# Tuning a minibinder against a DUF2147 protein

The target is a DUF2147 domain-containing protein from Pseudomonadota.

Target sequence: MKKIIGALLLCLHAGLGQAAGTYDGIWTIDDLPEAGYLMISENNGRVIFAGLNPPDFDGNRRWGASWGDIKDGRVRLTRLINDNIDAVTDVVFTSATTLTLTQKSCRPINPNYVCSLPNGVAFAATKIW

Starting binder: MSDEEKPDRIRRLYTKIKEYMIEFQELIDNESDEDVLNEIERIYHELMDPFEEELMEIIKEAQ

The predicted pose of the binder on its target:
């Protein structure tokens, strides 16, 4: 019975369609051309950031994803899925196509991984799609 | 894939990935058992890696 109710709610949600969020898109970090891409998605006052990353030196292609509640163009991102690091990042959207991100903390989870971004340094990013 | 097909393929992949990420975010938000959370993460990577790889490759080609 609970599964049937859940399926009905999903069907109603899907039937209403979903408007694209202002910040939806594919973004690049301006000063890190080797960093790959960020996929940013808005839903109901939340954003999810997912890395579209090339494989690392060892060939690992693991995605990381982080999320948070967005208010007035600001969000604090925390880990959604990342088996290598646990990071907290502050993001300020400066326009529909520009943002700054600042890592506040980063703790390795995988003992063979190191946090690559410095804490407290702002990076600009730009929407390209 | 032709230059005319790329924007449509990007949109479809983006939409599919967005829908999955929302579902996974809701699953993770409602789960407190660490072993279940680890399994959800494993399933996420298995499901999403092919879509993410294809999207990244098409974006690179469009650049």
């Amino acid at each position: 019975m609970k599964k049937i109710i859940g399926a009905l709610l999903l069907c109603l949600h899907a039937g209403l369609g979903q408007a694209a969020g202002t910040y939806d898109g594919i973004w690049t970090i301006d000063d890190l051309p080797e960093a790959g891409y960020l996929m940013i998605s808005e839903n109901n006052g939340r954003v999810i950031f997912a890395g579209l990353n090339p494989p690392d030196f060892d060939g690992n292609r693991r995605w990381g994803a982080s999320w948070g509640d967005i208010k007035d163009g600001r969000v604090r991102l925390t880990r959604l899925i990342n088996d290598n690091i646990d990071a907290v990042t502050d993001v300020v959207f400066t326009s529909a196509t520009t943002l700054t991100l600042t890592q506040k903390s980063c703790r390795p989870i995988n003992p063979n991984y190191v946090c690559s971004l410095p804490n407290g340094v702002a990076f600009a990013a730009t929407k390209i799609w | 894939m032709s230059d005319e097909e790329k924007p449509d393929r990007i949109r479809r992949l983006y939409t599919k990935i967005k829908e999955y990420m929302i579902e996974f975010q809701e699953l993770i938000d409602n789960e407190s058992d660490e072993d279940v959370l680890n399994e959800i993460e494993r399933i996420y990577h298995e499901l999403m890696d092919p879509f993410e790889e294809e999207l990244m490759e098409i974006i690179k080609e469009a650049q």

All structures and effects on binding described here are computed predictions, and none comes from a laboratory measurement.

## Helix 2 and the target's W63

Step 1. What does H45F do in the binder's second helix?

Prediction: It is strongly deleterious, so the starting sequence remains the working design. H45 rests against target I81, whereas F45 lies against target W63. Binder Q25 and I28 also lose touch with target L80, and binder Y14 loses its hydrogen bond to target S41, which suggests that the disturbance spreads to helix 1.

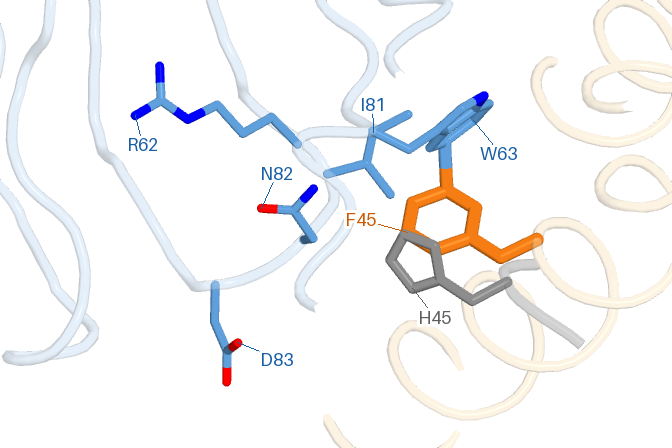
H45F near target R62, W63, I81 and D83, with the old side chain gray, the new one orange and the target's residues blue. The close-ups each come from a single predicted structure, whose polar contacts are dashed; the text follows the consensus of the predictions, so the two can differ.

Step 2. How does E52I fare, further along the same helix?

Prediction: It ranks higher and is carried forward. The glutamate lay against target L52, while the isoleucine meets target W63. Binder M21 and H45 also reach W63, although I28 and Y44 part from target I81. A nonpolar side chain probably suits this greasy patch better than a charge does.

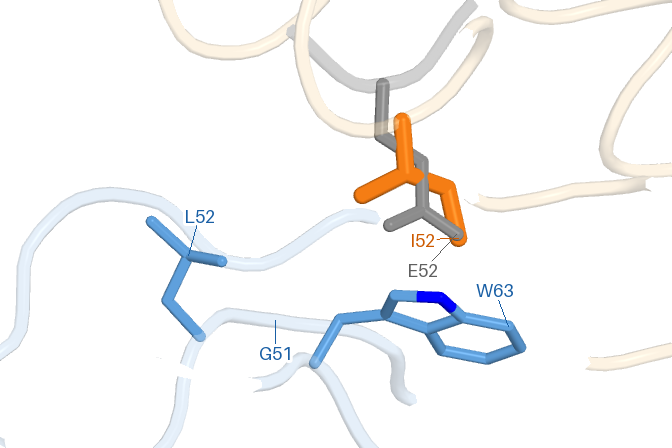
E52I beside target G51, L52 and W63.

## Helix 1 across the target's strands

Step 3. What happens with Y14F and M21F together in helix 1?

Prediction: The pair is superior by the score and joins the working design. Without its hydroxyl, position 14 gives up hydrogen bonds to the backbone of target G25 and I40, but its packing extends to I26, I40 and S41. F21 keeps the methionine's contacts with target I48, W63 and A65 and adds A50 and L80. Broader packing may explain the gain, though neither substitution can be credited alone.

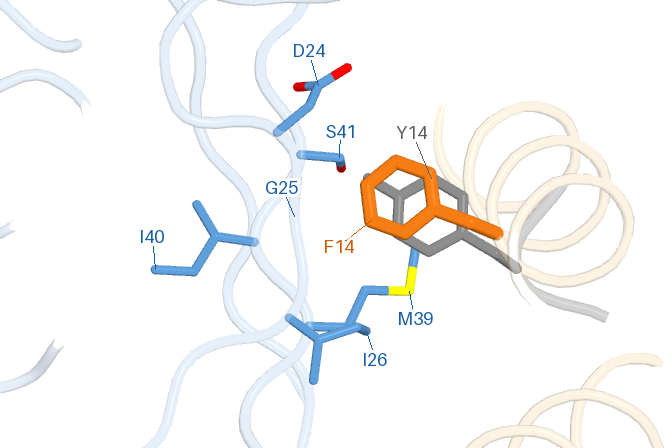
Y14F among target D24, G25, I26, M39, I40 and S41.

Step 4. What about I10Y, F21Y and D29E, spread along helix 1?

Prediction: The combination ranks far lower and is dropped. Y10 retains target W129 and adds I26, and E29 preserves the salt bridge to target R46. Y21 loses target L80. Placing its hydroxyl among nonpolar residues could be costly, but the other substitutions may contribute.

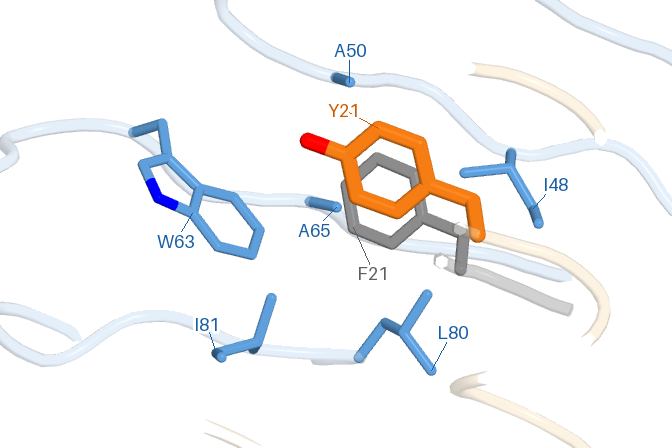
F21Y among target I48, A50, W63, A65 and L80.

Step 5. How does helix 1 respond to I22V and F24V?

Prediction: The effect is strongly negative, and neither is kept. V22 still meets target N43 and adds Q18. Where F24 spanned target L80 and I81, V24 reaches only L80, and binder Q25 loses that leucine. Valine may be too short to cover the patch.

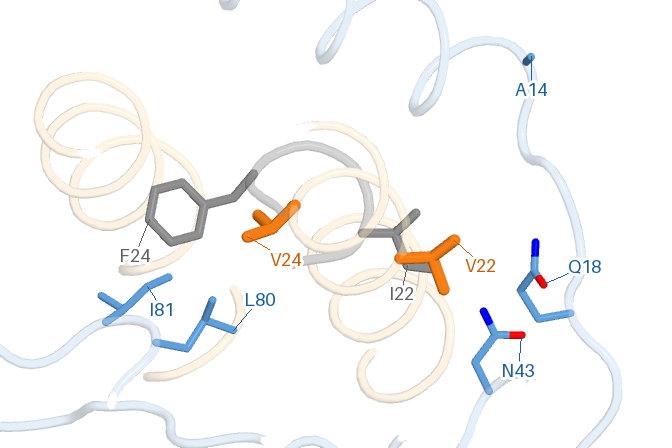
I22V and F24V near target Q18, N43, L80 and I81.

Step 6. What comes of F24L with D29E, also in helix 1?

Prediction: This variant is inferior by the score and is set aside. L24 touches target L80 and I81 as the phenylalanine did, and E29 still pairs with target R46. Such similar contacts offer no clear explanation.

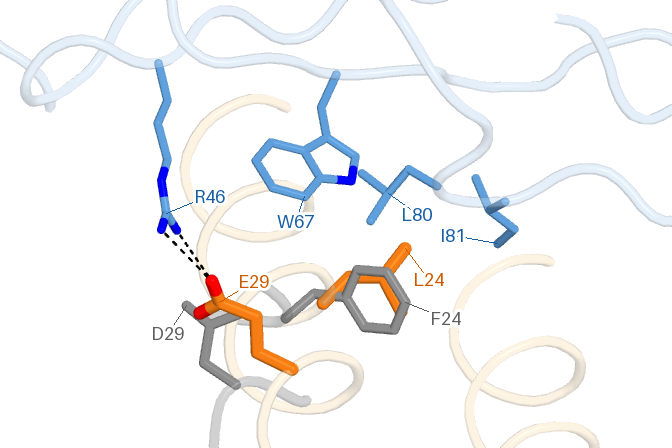
F24L and D29E with target R46, W67, L80 and I81.

Step 7. What if F14K and K18M in helix 1 accompany I52V in helix 2?

Prediction: The design ranks far lower and is discarded. The binder shifts on the target. K14 leaves most of the ring's former site, keeping target I26 and reaching W129. M18 cannot make the lysine's salt bridge to target D24, and V52 trades target W63 for L52. Any of these changes could contribute.

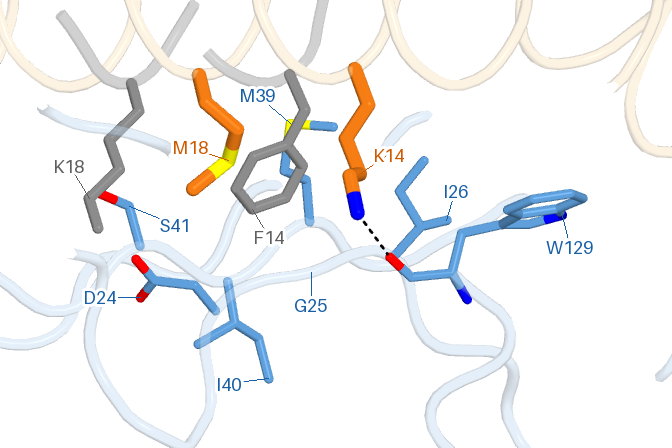
F14K and K18M near target D24, I26, M39, S41 and W129.

## The edges of the interface

Step 8. What does the charge reversal K60D do at the end of helix 2?

Prediction: It is neutral, so K60 stays. The lysine only grazes target Y37. Aspartate lies against that ring, hydrogen-bonds to it and forms a salt bridge with target R61. Polar contacts at an edge compete with water, which may be why these bring no clear benefit.

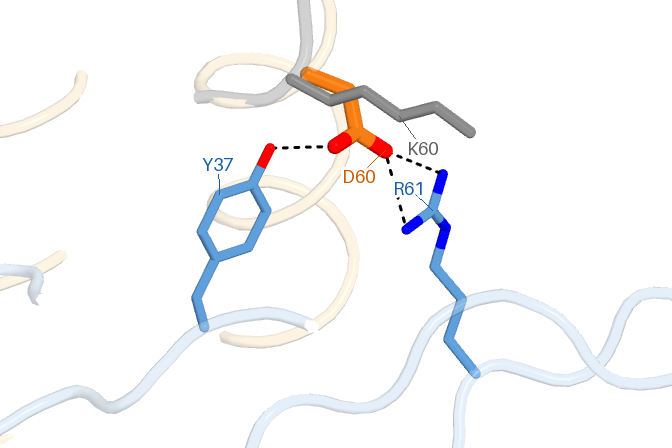
K60D beside target Y37 and R61.

Step 9. How do E23L and Q25Y fare in helix 1?

Prediction: They are deleterious together and are not adopted. E23 had no lasting partner, whereas L23 meets A7, L8 and C11 in the target's hydrophobic N-terminal stretch. Y25 keeps target I48, adds R46 and W67 and hydrogen-bonds to N43, but loses L80. The interface grows, so its extent alone cannot account for the ranking.

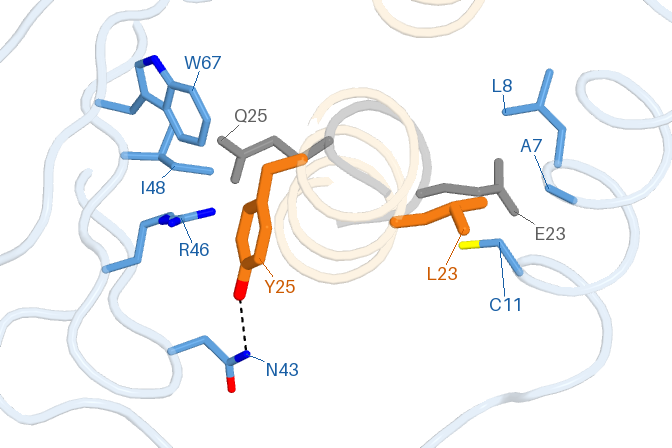
E23L and Q25Y with target A7, L8, C11, N43, R46, I48 and W67.

Step 10. What follows from P7Q in helix 1 plus I52E and M56R in helix 2?

Prediction: The effect is strongly negative, leaving the working design unchanged. P7, I52 and M56 lay against target W129, W63 and Y37, respectively, and the variant cannot be placed reliably on the target. Swapping nonpolar partners of aromatic rings for polar ones is a plausible cause, and I52E undoes the substitution favored in step 2.

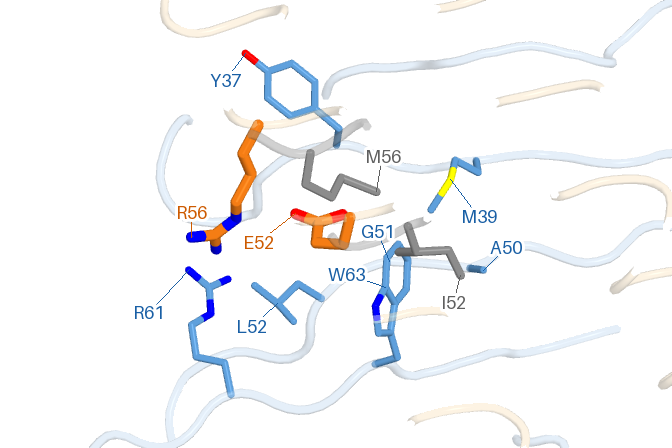
I52E and M56R with target Y37, L52, R61 and W63.

## Packing around the target's L80, M39 and I26

Step 11. What does F24I do by itself in helix 1?

Prediction: It ranks lower, and F24 stays. The ring sat against target L80 and I81, which isoleucine merely brushes, and binder Q25 also loses L80. Together with the valine and leucine variants, this suggests that position 24 benefits from the size or flat shape of a ring, beyond simple hydrophobicity.

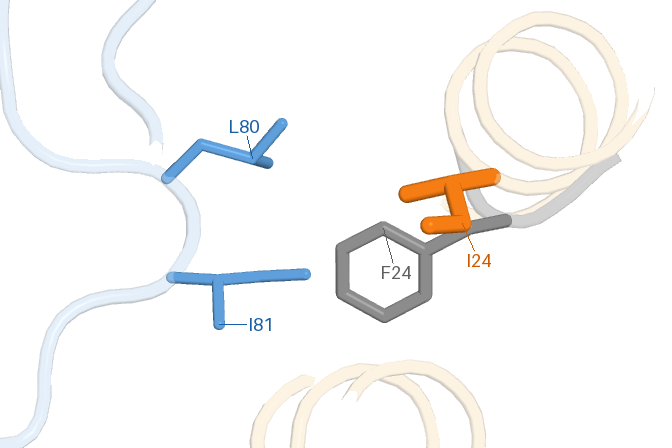
F24I next to target L80 and I81.

Step 12. And I17A with E23Q, on the same helix?

Prediction: The pair is inferior by the score and is left behind. Position 17 touches target M39 before and after, while position 23 has no stable partner either way. Alanine may fill the space beside M39 less well, though the contacts do not establish this.

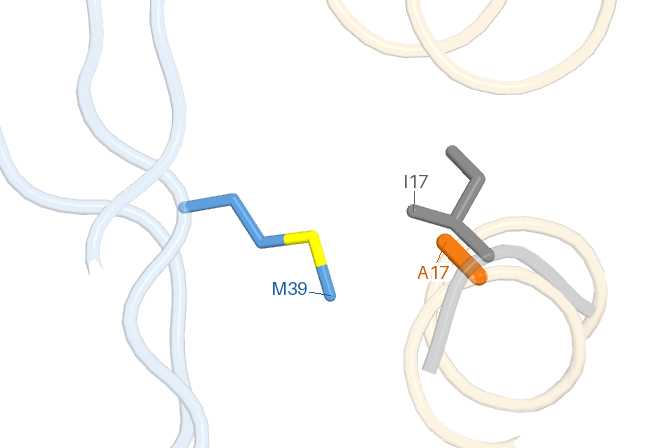
I17A beside target M39.

Step 13. What is the effect of I59L, late in helix 2?

Prediction: The ranking is essentially unchanged, and I59 is retained. Both isomers nestle against target I26 and Y37, and the backbone of L59 adds a hydrogen bond to Y37. This site appears to accept either shape.

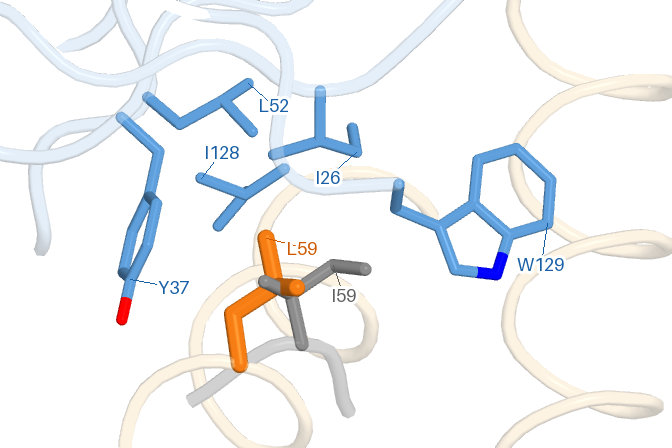
I59L among target I26, Y37, L52, I128 and W129.

Step 14. How does F24I behave when combined with I17L in helix 1?

Prediction: The combination is strongly deleterious and is dropped. L17 still touches target M39, but I24 keeps only L80 of the target's L80 and I81 pair. Binder E41 also loses its salt bridge to target R79. The fall is larger than with F24I alone, suggesting that leucine at 17 carries its own cost in this setting.

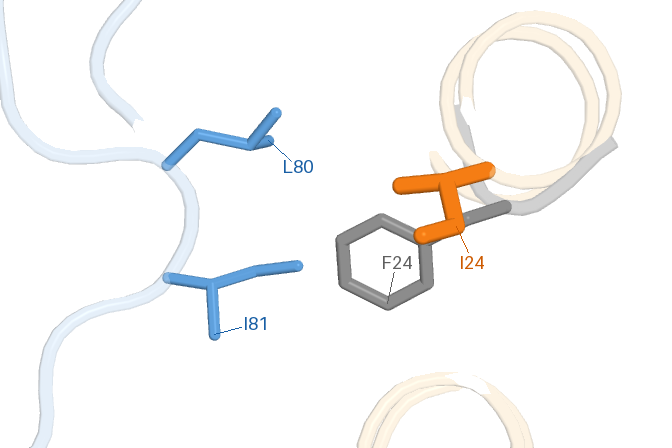
F24I with target L80 and I81.

Step 15. What about F14N in helix 1 and I52W in helix 2?

Prediction: The variant ranks far lower and is not kept. F14 covered the target's surface around I26 and M39, and I52 met target W63, but now no dependable binding arrangement emerges. Asparagine may be too small and polar, tryptophan too bulky, or both.

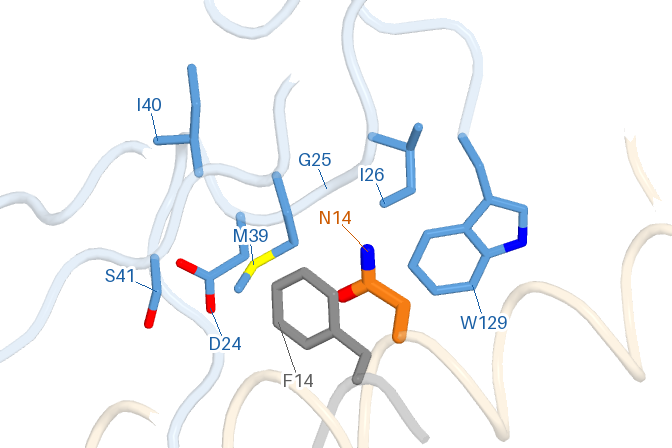
F14N with target D24, G25, I26, M39, I40 and S41.

## Around the target's tryptophans

Step 16. What happens when Q25M in helix 1 comes with I43E and D49Q in helix 2?

Prediction: The effect is positive, and all three enter the working design. M25 keeps target I48 and L80 and extends to R46 and W67. D49 had a hydrogen bond to target W63, whereas Q49 lies against that residue and bonds to the backbone of R61 and W63. Position 43 has no consistent target contact in either form.

Nearby, binder H45 gains hydrogen bonds with target W63, and binder E46 pairs with target R62. Flexible methionine plausibly suits its largely nonpolar site, and glutamine can donate hydrogen bonds where aspartate cannot, but the individual contributions are unresolved.

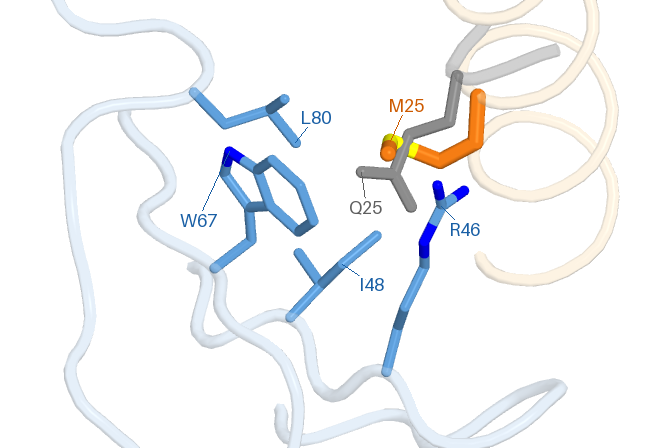
Q25M among target R46, I48, W67 and L80.

Step 17. How do R11A in helix 1 and M48L in helix 2 fare?

Prediction: They are neutral together and are not carried forward. A11 touches target W129, where the arginine had no regular partner, and L48 meets target W63 as methionine did. Binder F21 gains target M39 but loses A65 and L80, so gains and losses may cancel.

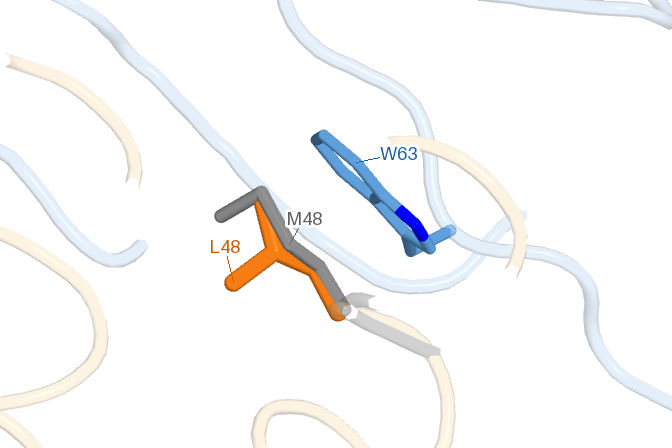
M48L beside target W63.

Step 18. What do I10L and F14M do early in helix 1?

Prediction: The result is far inferior by the score and is discarded. L10 still meets target W129, while M14 loses target D24 and picks up W129. The binder changes its seating, and its H45 loses contact with target D83 and a hydrogen bond to R62. A rigid ring at 14 may help position the whole binder, although I10L could share responsibility.

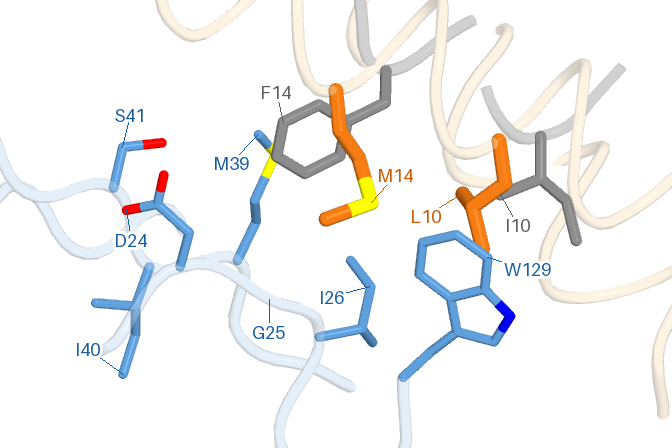
I10L and F14M near target D24, G25, I26, M39 and W129.

Step 19. What comes of M48W and Q49Y in the middle of helix 2?

Prediction: They are strongly deleterious, and neither is kept. Position 48 moves from target W63 to I81. Y49 leans on target R62 and W63 but lacks the glutamine's bonds to the target backbone. Binder F21 also loses target A50 and W63, suggesting that the added rings crowd this region.

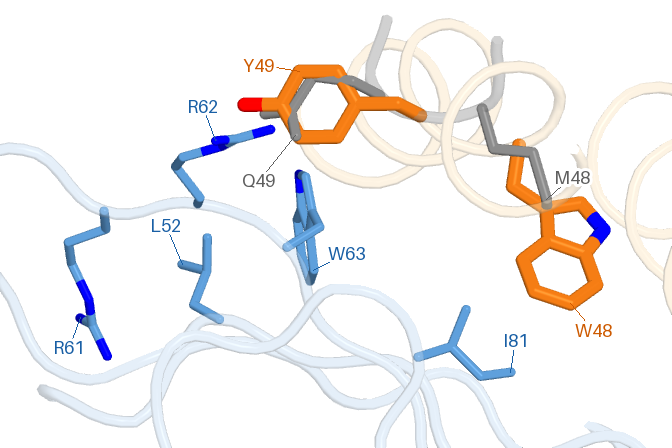
M48W and Q49Y near target R61, R62, W63 and I81.

## The whole interface

The best design is the one from step 16, carrying Y14F, M21F, Q25M, I43E, D49Q and E52I. It ranks far higher than the start, and its interface is predicted with confidence.

Final binder: MSDEEKPDRIRRLFTKIKEYFIEFMELIDNESDEDVLNEIEREYHELMQPFIEELMEIIKEAQ

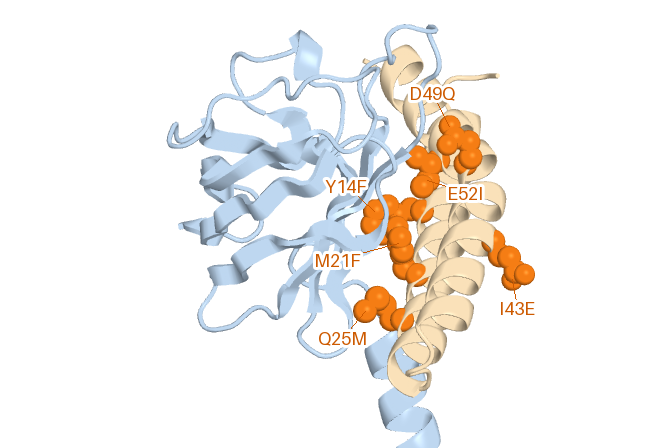
The final complex, with the target pale blue, the binder pale orange and side chains that differ from the start shown as orange spheres.

On helix 1, the predictions favor a nonpolar stripe. F14 covers target I26 and M39, I17 adjoins M39, F21 sits among target I48, A50 and W63, and F24 spans target L80 and I81. M25 continues the stripe toward target W67, while K18 and D29 flank it with charges complementary to target D24 and R46.

On helix 2, they favor medium-sized nonpolar side chains at 48 and 52 against target W63, alongside H45 and Q49, which hydrogen-bond to the target's R61 to W63 segment. The far end is more permissive, accepting isoleucine or leucine at 59 and lysine or aspartate at 60.

The clearest substitutions to avoid are H45F and F24I, each predicted to be deleterious alone. Combined substitutions also argue, less directly, against losing the ring at 14, replacing I17 with alanine or leucine, adding a hydroxyl at 21, or putting large aromatics at 48, 49 and 52. Overall, the predictions favor phenylalanine rings along helix 1, with slimmer side chains and hydrogen bonds to the target's backbone along helix 2.